# Designing a minibinder against an acyl-[acyl-carrier-protein] thioesterase

The target was an acyl-[acyl-carrier-protein] thioesterase from Lachnospiraceae.

Target sequence: MYEMKARIRYSEVGVDGKLMLSTLVNYFQDCSTFQSEDLGVGVQHLKEQHGAWLMNFWQIQVSRYPELCEEVKVITIPYEFDRFYGKRNFAMLDASGRYLAKANSLWFYFDTERARPVRVPQCEKDAYGTEERLDMNYTEERKLVLPEQMEALAPFPVQRVHLDTNGHVNNGQYVRMAEEFLPADDAIRELRVEYRTAAHLGDTIYPRRGTVTDGDGAWTVLALCDADGQPYVTLKVQ

Starting binder: MFDDWIKKSFTPEMKRFLKRVLDFGKKNGMTYKELVKYLDSLADELEEDPTEENKKLVDKIYKSIVYIYLELL

Predicted starting complex, target first:
């Protein structure tokens, strides 16, 4: 387990003074990045191994969005490695140790020279180790079900602010883009995201939105698509 | 990245191999998780004797396992 302390910043809250959902994702990504760097399997190590961990799926459950200046703790827990994938939890806790949010994530290991998935190297497994996963209501869903009918919404371009150091749209930035088409963040208690294809500077995103109802109730579903209707990412919230 | 890899890697030959793998799992009453576990064990056996034929087969098994995770699980 790795943990970091933070105080919610002015740049991290929305108009309601509460942490934005996309910034919660950024906290989780930063926490795992710091763990990887401290373990010696971070950015430079991955470059030398010609490897990359690619996010495939998020499940994020939020009990409460912390407010501006609130002191919080962020944790990450690698809990499973298989031949091709890794799974890890994230959580944010308040100053009294209550869970504000819990997350589950699925990652695949890629060979960056061959641009294909490869087996997780033993050095990665040895560096992280595994611990018992958090107690949360894990979904069996990984492929997000899209409704038959979806409303086409106003397209928008990928801009420089959306890019990471690799020239791809940052995983958290897809959530930032999506927030403009979803219910207000403080009404969202669960987010699921499936990442499919990277978007780049100069691409246009064509959002499509609909509703799916299942045993957990009604979900707002959003697909951020290319011009051919193929998703870069699909998201659902309730 | 994931869809691009599938598009590039799943030639007609690879699609036929995947179909045979999925049909085998169905015929034997396997869940996708059980099928992946079986394929994983088979890849381990083949890697103990890395002939060129076995290397090619392991590559097809790898692609099948990852496809199942990305598209079916």

Every structure below was predicted, and every statement about binding was inferred from those predictions rather than measured.

## The binder's N-terminus and fourth helix

Step 1 made three mutations in the binder: F2L, D44W and D59E. Phe2 lay against the target's Leu54, Met55, Asn56, Phe108, Phe110 and Arg196, sharing a backbone hydrogen bond with Arg196. Asp44 and Asp59 formed salt bridges with target Arg83 and Arg116, respectively. The mutant was predicted to bind less readily, so the starting sequence remained the working design. Glu59 kept its bridge, but Trp44 found no steady partner and Leu2 reached only target Phe108. Either loss could have been responsible.

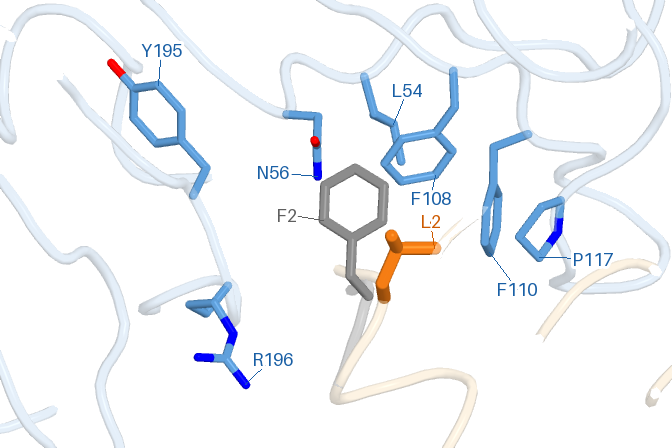
F2L among target residues including Leu54, Phe108, Phe110 and Arg196, with the old side chain gray, the new one orange and the target's residues blue. These views use one predicted model apiece and draw its polar contacts as dashes; a bond that most other predictions lack is treated as absent in the text.

Step 2 combined W5F, S9Q and D40E. Trp5 rested on target Arg116 and Pro117, Ser9 had no steady contact, and Asp40 bridged to target Arg83 near the like-charged Asp82. The prediction showed essentially no change from the working design, which was retained. Phe5 shifted to target Leu54, Phe110 and Ala115, Gln9 grazed that alanine, and Glu40 had a backbone hydrogen bond in place of the bridge. Binder Ile6 also joined the interface, so gains may have balanced losses.

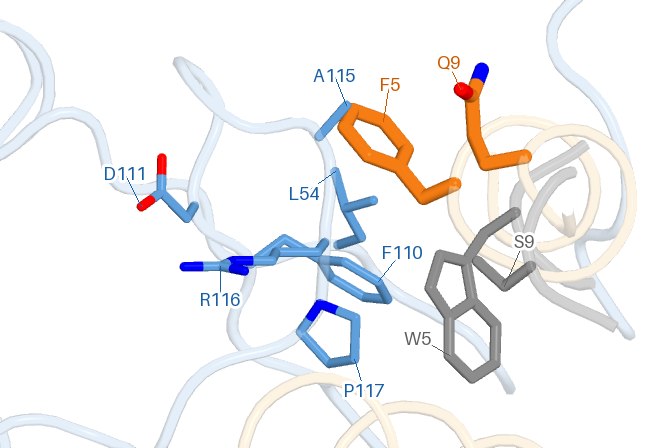
W5F and S9Q near target Leu54, Phe110, Ala115, Arg116 and Pro117.

Step 3 tested L70K, at a leucine that leaned on target Phe108. The mutation weakened predicted binding and was discarded. Lys70 met target Asn56 and paired with Glu194, but lay near the positive Arg196, while binder Phe2 lost part of its packing. The new salt bridge apparently could not repay the lost hydrophobic contact and the added repulsion.

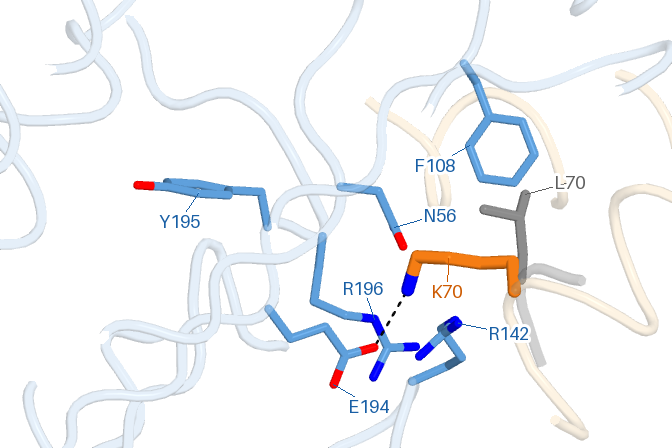
L70K with target Asn56, Phe108, Glu194 and Arg196.

Step 4 introduced K8R, Y62D and Y69N. Lys8 had no steady partner. Tyr62 lay against target Phe84 and hydrogen-bonded to Arg119, while Tyr69 touched target Tyr85 and Phe108 and hydrogen-bonded to Asp82 and Arg142. The binder was now predicted to bind far more readily, and it became the working design.

Arg8 hydrogen-bonded to the backbone of target Ala115. Asp62 stayed on target Phe84 and formed a salt bridge with Arg119, and the smaller Asn69 kept all the tyrosine's partners except Asp82. The added hydrogen bond and charge pairing were plausible contributors, but the credit could not be assigned to one mutation.

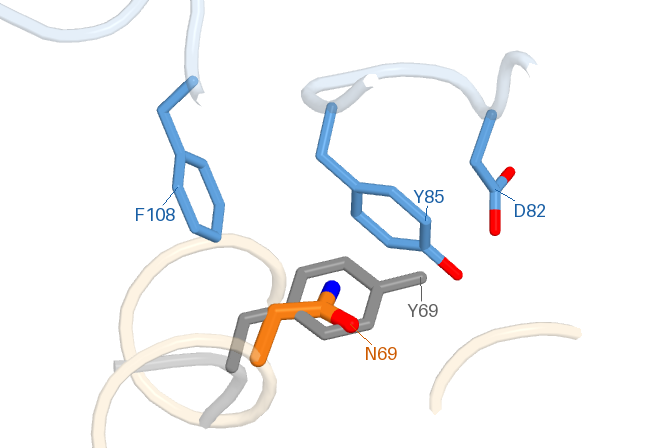
Y69N with target Asp82, Tyr85 and Phe108.

Step 5 applied D3L, A43E and E71L. Asp3 held target Arg196 through packing, a salt bridge and a backbone hydrogen bond. Ala43 brushed target Arg83 and Arg119, and Glu71 paired with target Lys143. Predicted binding fell below that of the working design, and the mutations were dropped. Glu43 bridged both nearby arginines, but Leu3 kept only the backbone bond and Leu71 scarcely reached the lysine. Removing two established charge pairs may have outweighed the new ones.

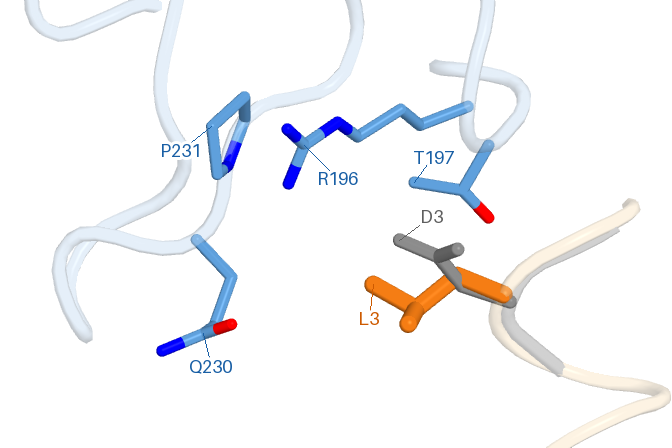
D3L near target Arg196, Thr197 and Pro231.

Step 6 brought together F2A, D40E and E71R. Phe2 filled the target patch around Leu54, Phe108 and Phe110, while Asp40 and Glu71 paired with target Arg83 and Lys143. The set weakened computed binding and was not kept. Ala2 touched only the two phenylalanines, both salt bridges disappeared, and Arg71 settled beside the like-charged target Arg196. As in step 1, shrinking residue 2 was a likely cost, although it was not tested alone.

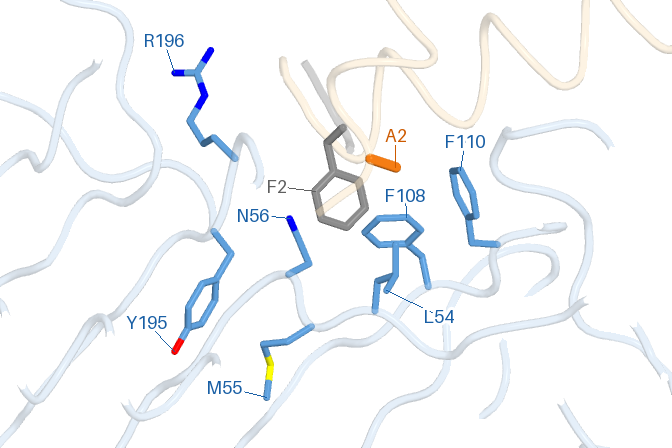
F2A with target Leu54, Met55, Asn56, Phe108, Phe110 and Arg196.

## Around the target's Arg83, Phe84 and Arg119

Step 7 made D40E, D62Y and N69L. Asp40 and Asp62 bridged to target Arg83 and Arg119, respectively, and Asn69 sat against target Tyr85 and Phe108. The binder was predicted to bind about as before, and the working design stood. Both bridges were lost, but Tyr62 packed against target Arg119 and hydrogen-bonded to it, and Leu69 added contact with target Phe84. Extra packing may have compensated for reduced charge pairing.

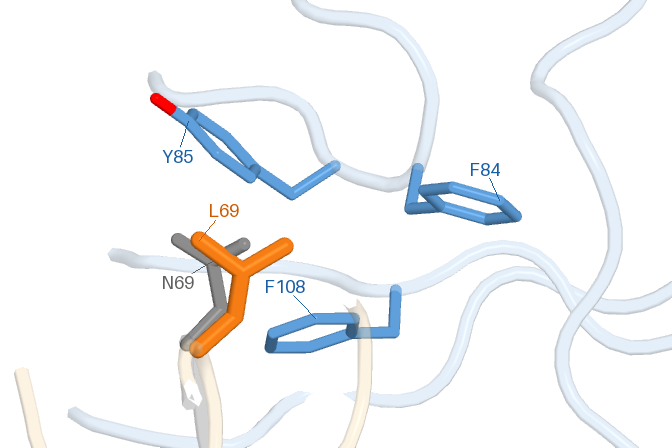
N69L with target Phe84, Tyr85 and Phe108.

Step 8 altered three acidic residues through D40S, E47A and D62E. Asp40 paired with target Arg83, while Glu47 and Asp62 shared target Arg119. The computed result was about level with the working design, which stayed. Ser40 hydrogen-bonded to target Arg83, Ala47 lost contact, and Glu62 bridged both arginines. The longer acid possibly covered for the two that were removed.

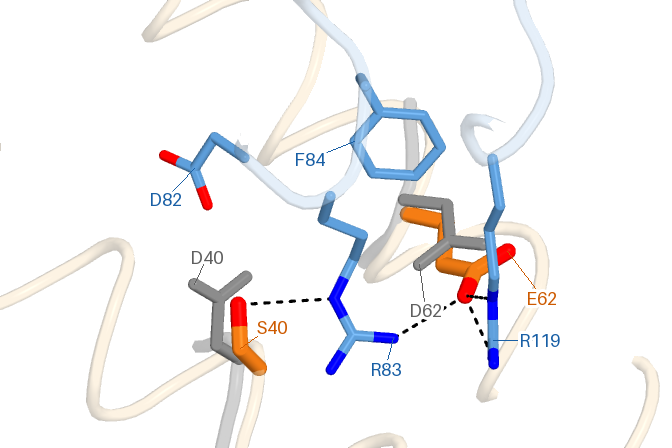
D62E and D40S with target Asp82, Arg83, Phe84 and Arg119.

Step 9 isolated D40E. Asp40 lay near target Asp82 and engaged Arg83 through packing, a backbone hydrogen bond and a salt bridge. The mutation strengthened predicted binding and was carried forward. Glu40 kept the packing and the backbone bond, yet lost the salt bridge and remained near the like charge. The contacts therefore did not explain the gain.

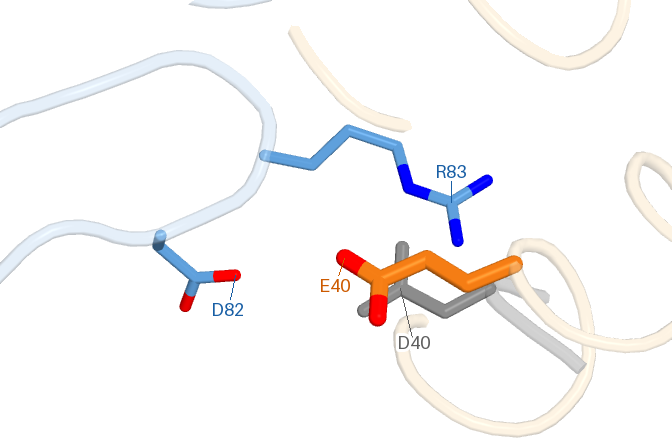
D40E beside target Asp82 and Arg83.

## The target's Pro117 and neighboring arginines

Step 10 tested W5I, at the tryptophan resting on target Arg116 and Pro117. The binder was predicted to bind far less readily, and Trp5 was retained. Ile5 still touched both residues and added target Phe110, while binder Val66 lost target Phe108. A flat aromatic ring can stack against proline and arginine, and a branched aliphatic side chain probably made a poor substitute despite reaching the same partners.

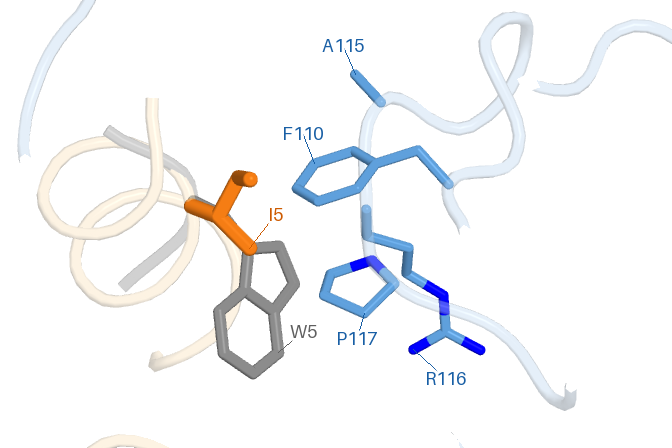
W5I with target Phe110, Ala115, Arg116 and Pro117.

Step 11 combined E40D, D62E and I65L. Glu40 lay against target Arg83, Asp62 paired with target Arg119, and both Asp62 and Ile65 touched target Phe84. The prediction was a large regression from the working design, so none was adopted. Asp40 regained its salt bridge, Glu62 bridged both arginines, and Leu65 stayed on the phenylalanine. Undoing step 9 probably contributed, but the contacts did not account for so large a loss.

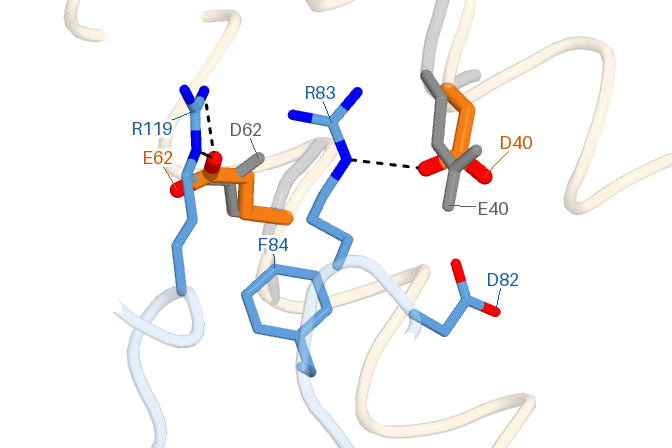
D62E and E40D with target Asp82, Arg83, Phe84 and Arg119.

Step 12 made V66I, enlarging a valine that contacted target Phe84, Phe108 and Pro117. The mutation left predicted binding much as it was and was not taken up. Ile66 kept target Phe84 and Pro117 but lost Phe108. This hydrophobic site seemed to accept an extra carbon without rewarding it.

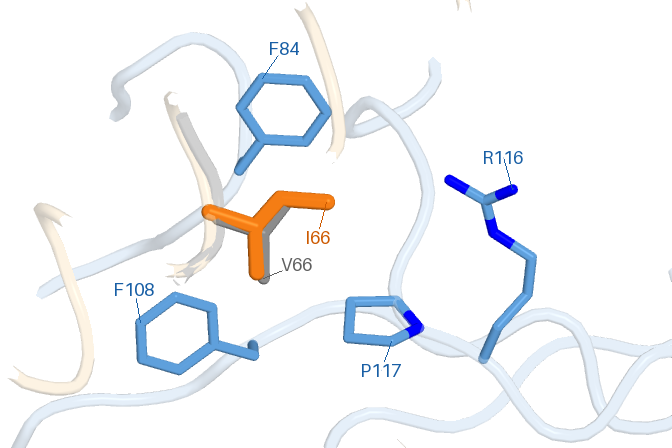
V66I among target Phe84, Phe108, Arg116 and Pro117.

Step 13 introduced A43Y, where alanine only skimmed target Arg83 and Arg119. The mutant was expected to bind far less readily and was set aside. Tyr43 lay against target Arg119 and hydrogen-bonded to it. However, binder Asp62 switched its salt bridge from that arginine to target Arg116, and binder Glu40 lost its backbone bond with target Arg83. The bulky ring appeared to make its contacts at its neighbors' expense.

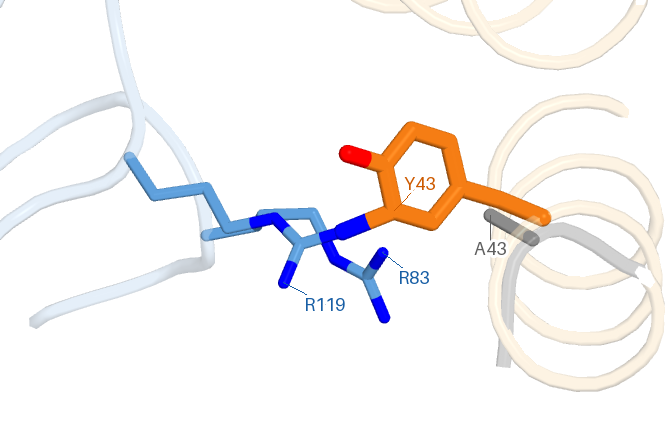
A43Y with target Arg83 and Arg119.

## The binder's second helix

Step 14 reversed a charge with K26E, at a lysine with no steady target contact. Predicted binding was essentially unchanged from the working design, which kept Lys26. Glu26 had no partner either, so the position was probably too remote from the target for its charge to matter.

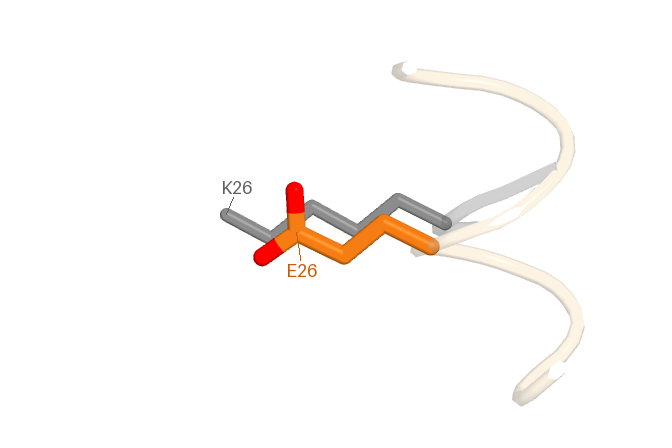
K26E, with no target residue near enough to be drawn.

## Contacts along the binder's first and fourth helices

Step 15 tested I65S, at the isoleucine lying against target Phe84. The mutation left computed binding about the same and was not carried forward. Ser65 still touched the ring, binder Glu71 gained a bridge to target Arg196, and binder Lys63 stopped packing against target Arg116. A large hydrophobic side chain did not appear essential at position 65.

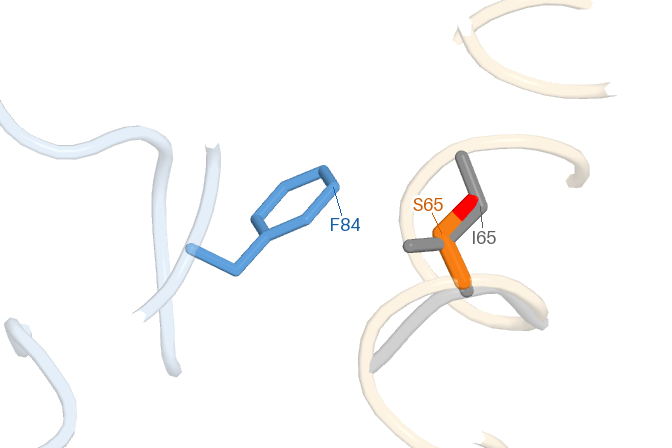
I65S beside target Phe84.

Step 16 applied W5F, D49N and E71M. Trp5 covered target Arg116 and Pro117, Asp49 sat in a loop without a steady partner, and Glu71 bridged to target Lys143. The binder was predicted to bind much as before, leaving the working design in place. Phe5 kept both contacts, Asn49 remained free, Met71 lay along the lysine, and binder Asp59 gained a bridge to target Arg114. The contrast with W5I suggested that an aromatic ring mattered at position 5.

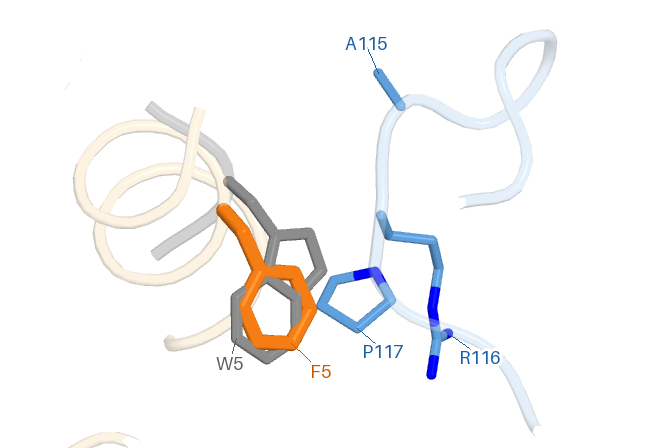
W5F with target Ala115, Arg116 and Pro117.

Step 17 made D44N, D62E and L73R. Asp44 and Asp62 paired with target Arg83 and Arg119, respectively, and the terminal Leu73 grazed target Arg142. The prediction was a regression from the working design, and the set was rejected. Asn44 offered a hydrogen bond instead of a salt bridge, Glu62 bridged target Arg83 and Arg119, and Arg73 hydrogen-bonded to target Tyr85 and Arg142. Removing an acid and adding a base may have suited this arginine-rich surface poorly.

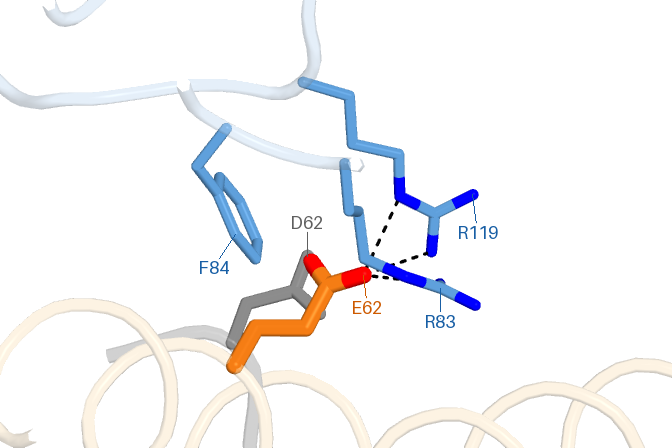
D62E with target Arg83, Phe84 and Arg119.

## The interface as a whole

The best design was the one reached in step 9. It carried K8R, D40E, Y62D and Y69N, and was predicted to bind far better than the starting binder.

Final binder: MFDDWIKRSFTPEMKRFLKRVLDFGKKNGMTYKELVKYLESLADELEEDPTEENKKLVDKIDKSIVYINLELL

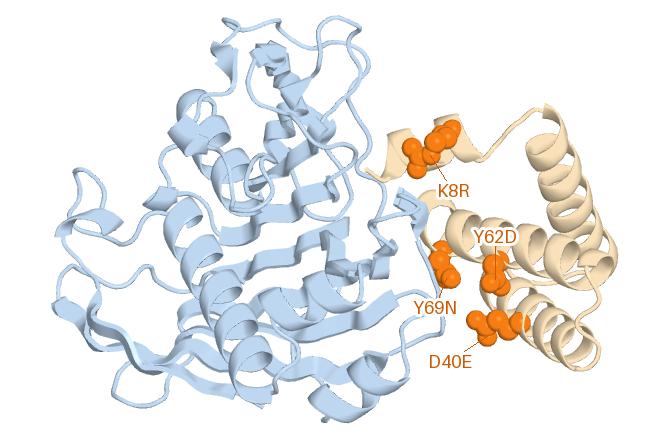
The whole final complex, with the target pale blue, the binder pale orange and the side chains that differ from the start shown as orange spheres.

The predictions favored two aromatic anchors on the binder's first helix: Phe2 in the target patch around Leu54, Phe108 and Phe110, and tryptophan or phenylalanine at position 5 against target Arg116 and Pro117. The evidence for Phe2 came only from combined mutations. On the fourth helix, they favored leucine over lysine at position 70, beside target Phe108, and accepted valine or isoleucine at 66. Position 65 tolerated serine.

Around this core, the predictions favored acids facing the target's basic residues: Asp3 at Arg196, Glu40 and Asp44 at Arg83, Glu47 and Asp62 at Arg119, Asp59 at Arg116, and Glu71 at Lys143. Of these, only the preference for glutamate over aspartate at 40 was isolated, and several could be replaced in combination at little cost. Binder Arg8, Asp62 and Asn69 were favored as a group.

The changes to avoid, by these predictions, were losing either aromatic anchor, crowding position 43 with a large ring, and placing positive charge near target Arg196. Additional salt bridges were no guarantee of stronger predicted binding, especially when existing contacts were given up to make them.